# Designing a minibinder for a MarR family regulator

The target is a MarR family winged helix-turn-helix transcriptional regulator from Clostridium sp.

Target sequence: MDNTLIDISENLFSLIIRIHRTTFSQDELVKCMPLPPSHVKVIFYLVHHGQEATVSKIAESLRISKPNMTPIIDNLISEGLVERLQDPKDRRKILIKLTT

Starting binder: SVYELRRRAIRLAQDDSPEANRELLSVLFRLARRAIQNPEDFYTVASTMFIVILKLKERRRRNQ

Folding the sequences together gives this model.
Amino acid sequence: MDNTLIDISENLFSLIIRIHRTTFSQDELVKCMPLPPSHVKVIFYLVHHGQEATVSKIAESLRISKPNMTPIIDNLISEGLVERLQDPKDRRKILIKLTT
Amino acid sequence: SVYELRRRAIRLAQDDSPEANRELLSVLFRLARRAIQNPEDFYTVASTMFIVILKLKERRRRNQ
């Protein structure tokens, strides 16, 4: 039951974000979330880009230095929101993925 | 009001009874409808759904 509720909630969240993104500023939405802005921005990036990405790509896109990304990613992992995966196509790449 | 729906959704996400889960589904769809029909409610609805997702994932972790 929890997996079904999570799936529905994530789909509804993504739906309303897609409907409103041309009308509303994401910066204002980030301020309403119960996480630090940098953490929310990582989550939103992953939602919009296939739910997984390399640390380098996230850091580049959000203009956050790689050293500053490490504590953000570690905190998100400790909260159970993301996980690290090895890229099956390139064993040297580490992917950050939204948990299910 | 949208704020009452928000409070109810967050409370229901923390209660894993079958009755609470059914009511949460109803409240989530009502929240989505509010965001589509009333742009001024968008931020309240979006932030509520994000919080519900976090609470449901935390609840799943506790029950494993």

Every structure and binding outcome here is a computer prediction, with nothing measured at the bench.

## L28M/E40D

Rate L28M/E40D in the starting binder: helps, hurts, or neutral?

Prediction: It helps greatly.

The starting binder has no reliable pose, but this variant does. In its second helix, M28 rests against target S9, while D40 in the third helix makes no lasting contact. Methionine's flexibility may help, though neither replacement is tested alone. This variant becomes the baseline, the design to beat.

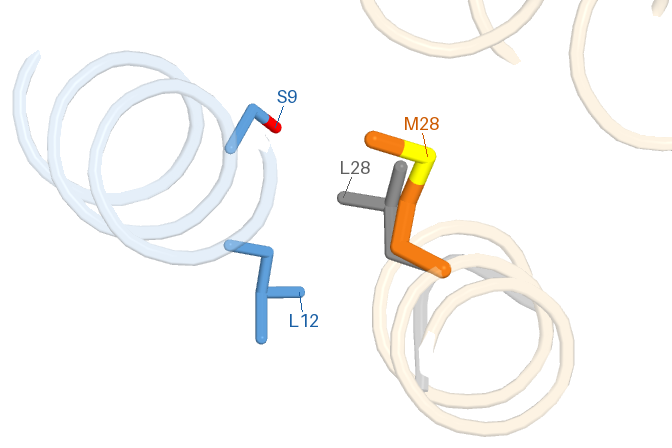
L28M near target S9 and L12, with old side chains gray, new ones orange and target residues blue. Each close-up shows one of several predicted models, with close polar atoms joined by dashes; the text follows the consensus of the predictions, so the two can differ.

## P39F/F42Q

How does P39F/F42Q change affinity for the target?

Prediction: It probably lowers it sharply.

Early in the baseline's third helix, P39 meets target H20, and F42 lies against target I16, I17, H20, F24 and L29. The variant has no convincing pose. Polar glutamine may suit that greasy patch poorly, or phenylalanine may crowd proline's spot.

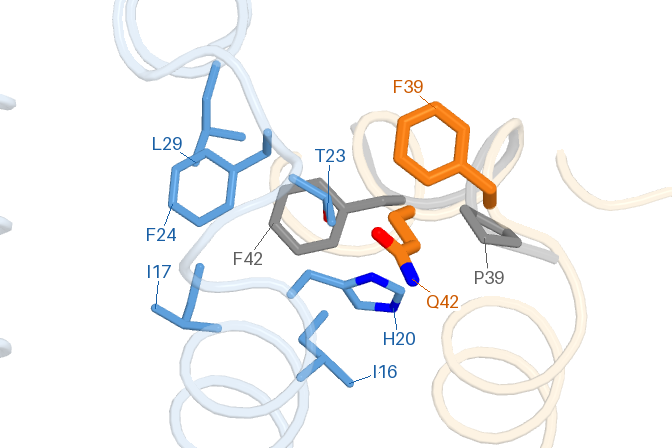
P39F/F42Q overlaid on the earlier pose, near target I16, I17, H20, T23, F24 and L29.

## L25E/Q37E/I51T

Is the binder worse than the baseline after L25E/Q37E/I51T?

Prediction: No, it binds better.

Binder position 25 keeps target I8 but gives up L5, position 37 still makes no stable contact, and T51 only grazes target P34. Those changes hardly explain a gain. Elsewhere, binder S47 gains a hydrogen bond to target C32's backbone and L54 reaches target L35, though K57 loses a hydrogen bond to target T99. All three replacements carry forward.

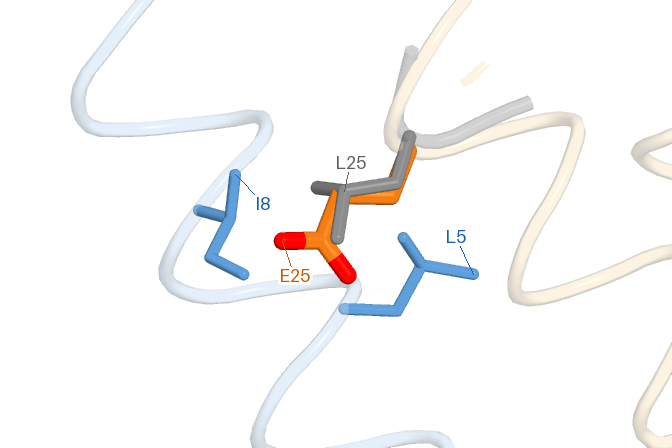
L25E beside target L5 and I8.

## A46S/L54G

True or false: compared with the baseline, A46S/L54G changes binding very little.

Prediction: False; binding deteriorates badly.

Glycine gives up binder L54's packing against target L35 and L81, and may loosen the third helix. The pose shifts: S46 meets target F44, away from the patch alanine brushed, and binder A35 loses its backbone hydrogen bond to target H20.

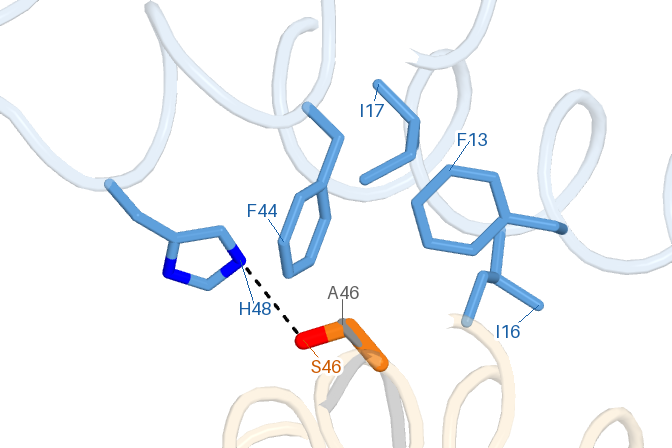
A46S with the old binder overlaid on the new pose, near target F13, I16, I17, F44 and H48.

## N21Q/M49F

Assume N21Q/M49F is introduced. Is binding predicted to drop?

Prediction: Yes, steeply.

In the baseline, N21 in the second helix touches target M1 and L5, while M49 nestles against target L12, F13 and I16. The variant cannot be placed with confidence. A rigid ring may fit poorly where methionine can bend, but the longer glutamine could also contribute.

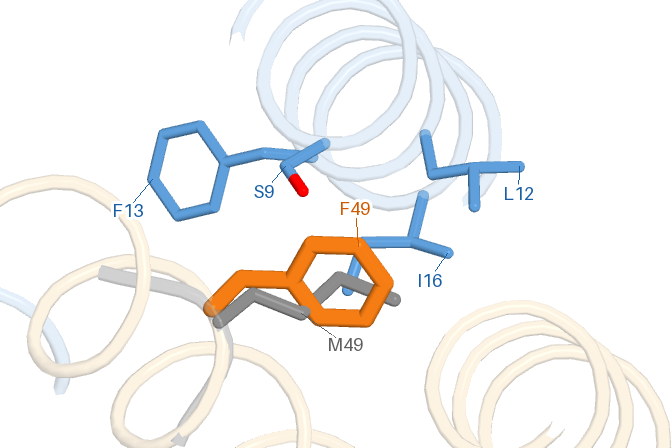
M49F overlaid on the earlier pose, near target S9, L12, F13 and I16.

## F50I/K57R

Rate F50I/K57R: helps, hurts, or neutral?

Prediction: It hurts considerably.

Binder R57 preserves lysine's contacts, including the salt bridge to target E10, and adds target L98 and Q51. The smaller I50 keeps target F13 and M33 but loses P34, L35 and I43. Hydrophobic packing also thins at binder V45, I53 and L54, plausibly outweighing arginine's additions.

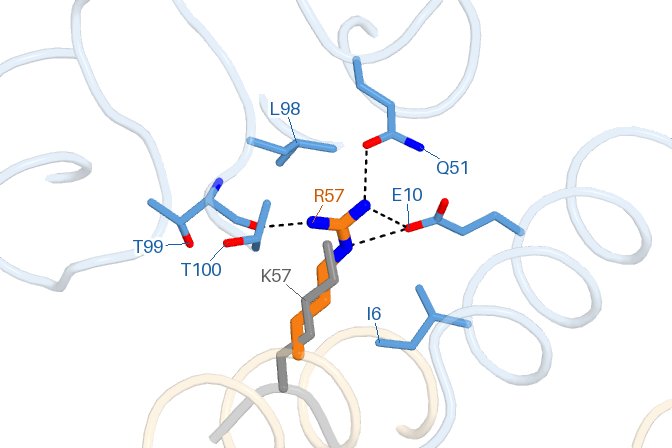
K57R among target I6, E10, Q51, L98, T99 and T100.

## N21F/F50W

How does N21F/F50W change affinity?

Prediction: It probably falls a long way.

No trustworthy pose emerges. Tryptophan may be too large for binder F50's site between target F13, M33, P34, L35 and I43. Phenylalanine also adds bulk where binder N21 meets the target's N-terminus, so the cause is unresolved.

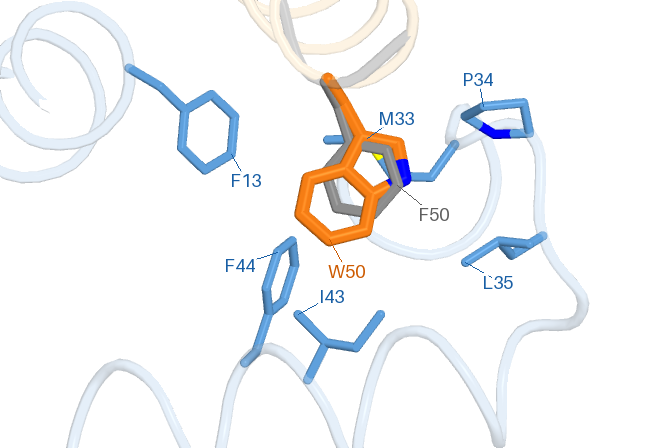
F50W overlaid on the earlier pose, near target F13, M33, P34, L35, I43 and F44.

## A35L/F50Y/I53R

Is the binder worse than the baseline after A35L/F50Y/I53R?

Prediction: Yes, it binds far worse.

The variant has no dependable pose. Leucine could crowd binder A35's close approach to target I16 and H20. Tyrosine brings a hydroxyl into a hydrophobic site, and arginine puts a charge where binder I53 covers target S9, E10 and F13. Any could be responsible.

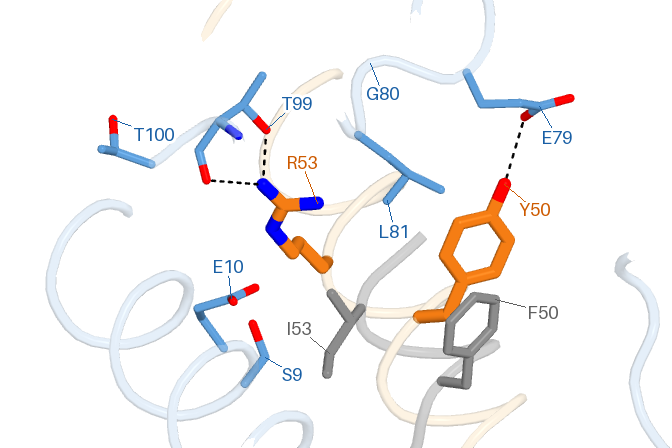
F50Y/I53R with target S9, E10, E79, G80, L81, T99 and T100.

## M28Y/R61H

True or false: M28Y/R61H leaves binding close to the baseline's.

Prediction: False; binding weakens.

Binder Y28 adds a hydrogen bond to target S9's backbone and reaches L12, but nearby binder L24 and E25 lose target L5 and I8. Near the binder's C-terminus, H61 touches target G80 and lacks arginine's hydrogen bond to the E79 backbone. The losses apparently outweigh the gains.

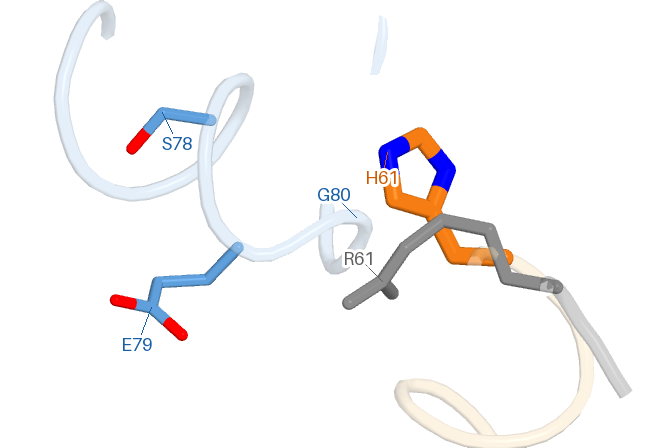
R61H beside target S78, E79 and G80.

## F42R/Y43W/I53V

Assume F42R/Y43W/I53V is introduced. Is binding predicted to drop?

Prediction: Yes, by a wide margin.

The pose becomes uncertain. Arginine brings charge to binder F42's largely nonpolar site, which is probably costly. Tryptophan also enlarges binder Y43, which lies against target F24, E28, L29 and C32, while valine shortens binder I53 beside target F13.

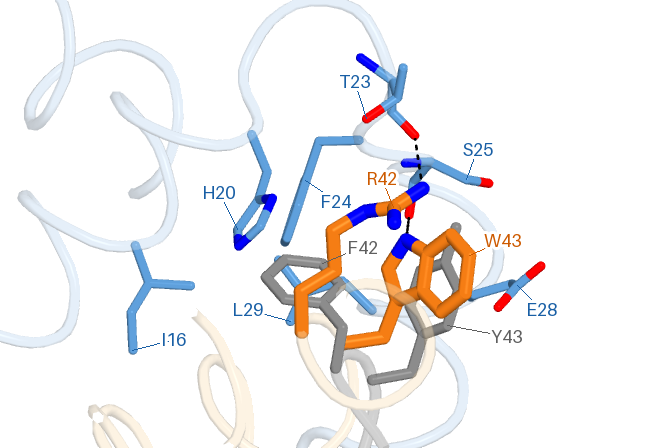
F42R/Y43W near target I16, H20, T23, F24, S25, E28 and L29.

## A46F/M49Y

Rate A46F/M49Y: helps, hurts, or neutral?

Prediction: It hurts badly.

Binder A46 only brushes target F13, I16, L29 and M33, and M49 packs a helical turn away. With aromatic rings at both positions, no reliable pose remains. Alanine's light contact may not mean there is room to spare.

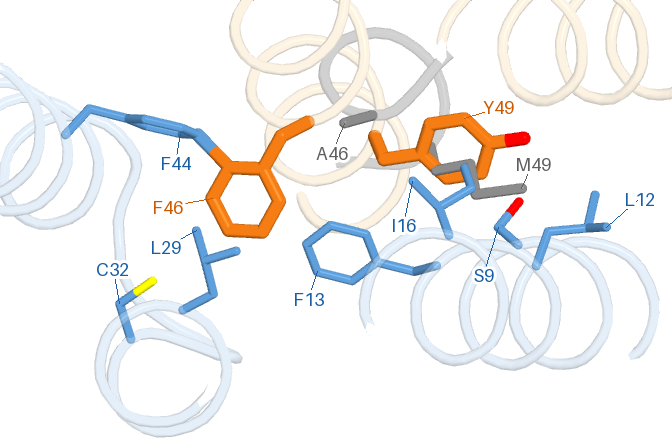
A46F/M49Y with target S9, L12, F13, I16, L29, C32 and F44.

## A46I/K57N

How does A46I/K57N change affinity?

Prediction: It probably lowers it substantially.

Binder I46 packs more fully than alanine, against target F13, I16, I17, L29 and M33, but neighboring F42 and V45 lose contacts. Short, neutral N57 forfeits the salt bridge to target E10 and the hydrogen bond to T99's backbone. Lost polar anchoring or crowding could explain the decline.

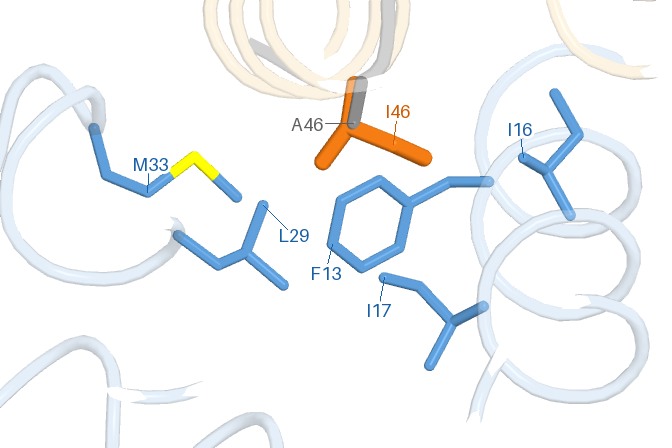
A46I among target F13, I16, I17, L29 and M33.

## N21Y/A46Y

Is the binder worse than the baseline after N21Y/A46Y?

Prediction: Yes, it binds much worse.

Tyrosines replace small binder residues beside target L5 and over the F13 patch, and the variant finds no convincing pose. Crowding is plausible at either site, though the paired replacements cannot be separated.

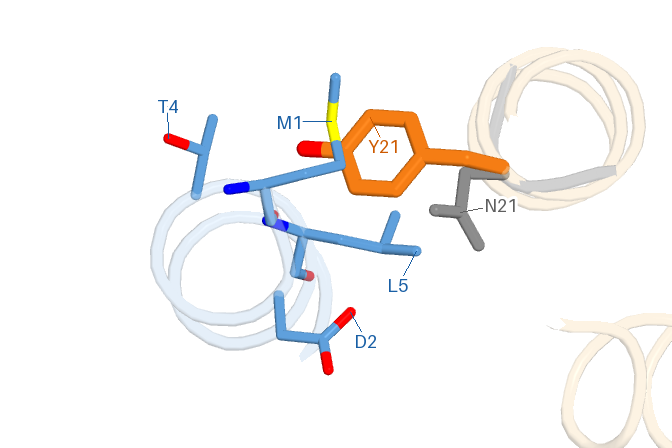
N21Y overlaid on the earlier pose, near target M1, D2, T4 and L5.

## N21R/L24M/L54N

True or false: N21R/L24M/L54N makes little difference to binding.

Prediction: False; binding deteriorates sharply.

Binder N21 and L24 both touch target L5 in the baseline, and the variant has no secure pose. Asparagine, like glycine earlier, removes binder L54's hydrophobic surface from target L35 and L81, a reasonable but unproven cause.

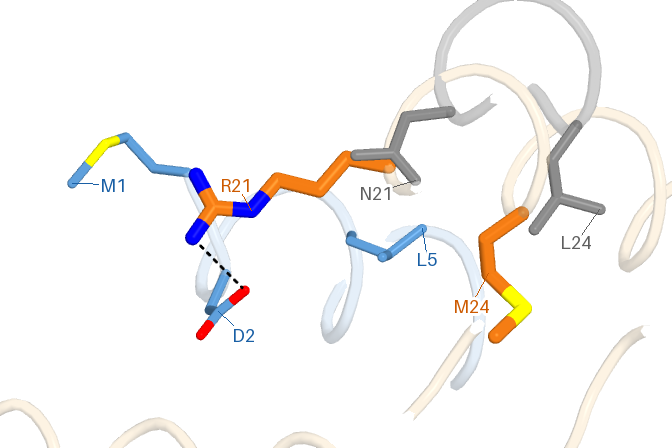
N21R/L24M near target M1, D2 and L5.

## A32I/Y43H/R61G

Assume A32I/Y43H/R61G is introduced. Is binding predicted to drop?

Prediction: Yes, markedly.

No confident placement survives. Isoleucine adds bulk where binder A32 skims target L12 and I16. Histidine puts a more polar ring at binder position 43, beside target F24 and L29, and glycine removes the binder side chain that reaches target E79. Their separate effects are unknown.

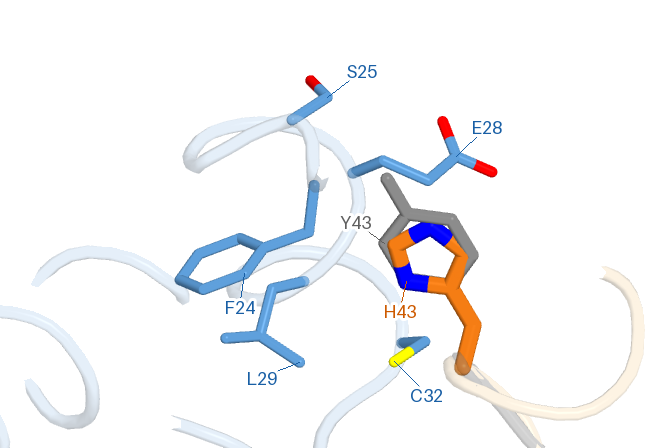
Y43H overlaid on the earlier pose, near target F24, S25, E28, L29 and C32.

## N21D/L24I

Rate N21D/L24I: helps, hurts, or neutral?

Prediction: It hurts a great deal.

Both binder positions still touch target L5, but D21 loses M1 and puts a negative charge near target D2. Repulsion may contribute, although binder D16 no longer sits near that same aspartate. Binder V45 also loses target I16. These changes only partly explain so large a drop.

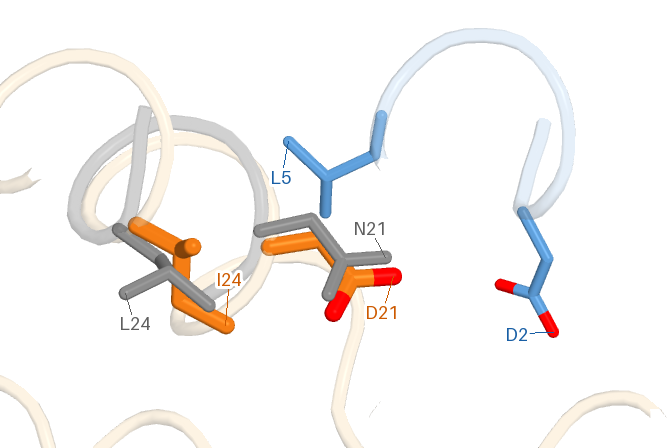
N21D/L24I with the old binder overlaid on the new pose, near target D2 and L5.

## E25L/Y43P

How does E25L/Y43P change affinity?

Prediction: It probably lowers it.

Restoring binder L25 recovers contact with target L5 alongside I8. Binder P43 keeps only target F24, giving up tyrosine's packing against E28, L29 and C32 and its hydrogen bond to the S25 backbone. That lost coverage may matter, but so may the reversal at position 25.

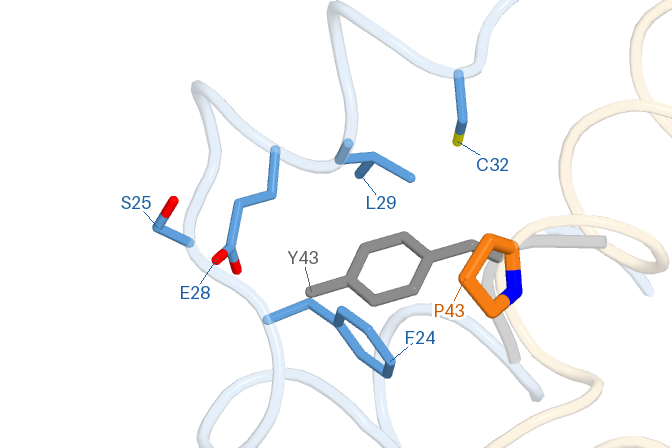
Y43P beside target F24, S25, E28, L29 and C32.

## M28S/R60S

Is the binder worse than the baseline after M28S/R60S?

Prediction: Yes, it binds worse.

Binder S28 only grazes target S9 and L12. Binder S60 barely reaches target I6, losing arginine's hydrogen bonds to target N3 and the T100 backbone. Binder K57 gains contacts, but apparently cannot make up for the shortened side chains.

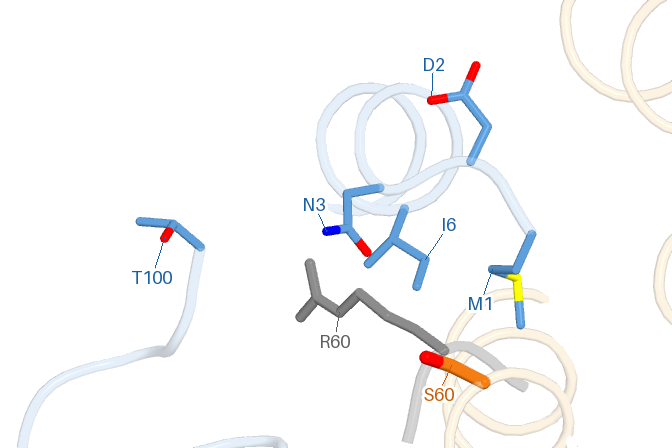
R60S near target M1, D2, N3, I6 and T100.

## F42L/Y43P

True or false: compared with the baseline, F42L/Y43P changes binding very little.

Prediction: False; binding improves.

Binder L42 keeps target I16, H20, F24 and L29, losing I17. This time P43 reaches target L29 and C32 as well as F24. Elsewhere, binder A32 settles against target L12, F50 reaches target L81, and K57 hydrogen-bonds to target G80's backbone.

Leucine may let proline sit closer, and proline is often tolerated near a helix's start. The earlier P43 variant also differed at position 25, so leucine cannot take sole credit. Both replacements are kept.

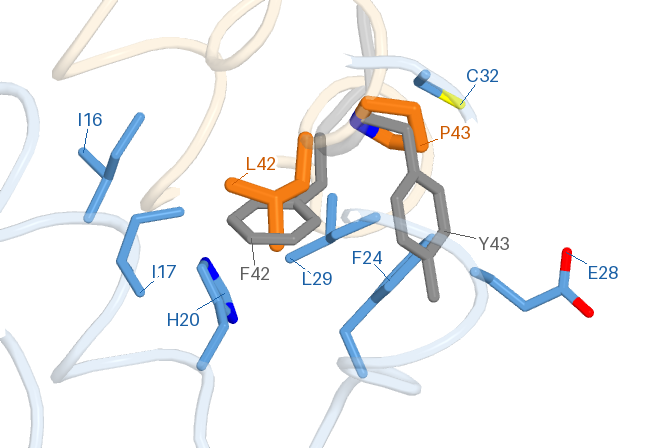
F42L/Y43P among target I16, I17, H20, F24, E28, L29 and C32.

## The final design

The best design combines L25E/L28M/Q37E/E40D/F42L/Y43P/I51T. It has a confidently modelled interface and is predicted to bind far better than the starting binder.

Final binder: SVYELRRRAIRLAQDDSPEANRELESVMFRLARRAIENPDDLPTVASTMFTVILKLKERRRRNQ

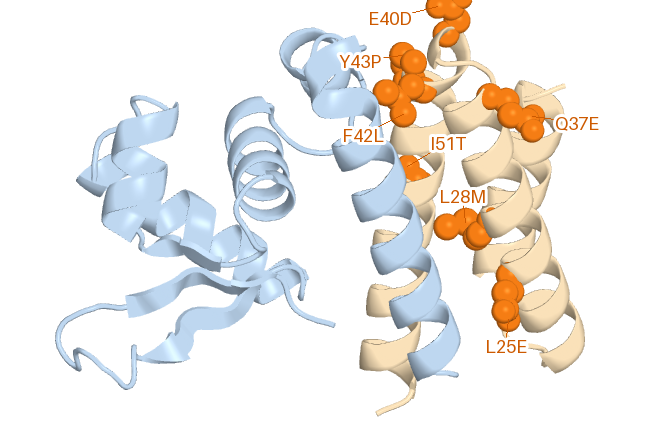
The final complex, with the target pale blue, the binder pale orange and side chains that differ from the start as orange spheres.

## What this target wants

The predictions favor a hydrophobic center on the binder's third helix. L42 and P43 cover target F24 and L29, M49 and I53 flank target F13, F50 spans target F13, M33, P34 and L35, and L54 meets target L81. The second helix adds M28 against target S9 and small alanines at 32 and 35 against target L12 and I16.

At the edge, they favor long, positive binder side chains: K57 for the salt bridge to target E10, R60 to hydrogen-bond with target N3, and R61 to reach target E79's backbone.

They weigh against polar residues at binder positions 42 and 54, aromatic rings at 49, and replacing N21, A46 or F50 with any of the alternatives tried. These lessons all come from combined replacements, so each is tentative. Fit appears to matter more than bulk, and a replacement such as Y43P is best judged together with its partners.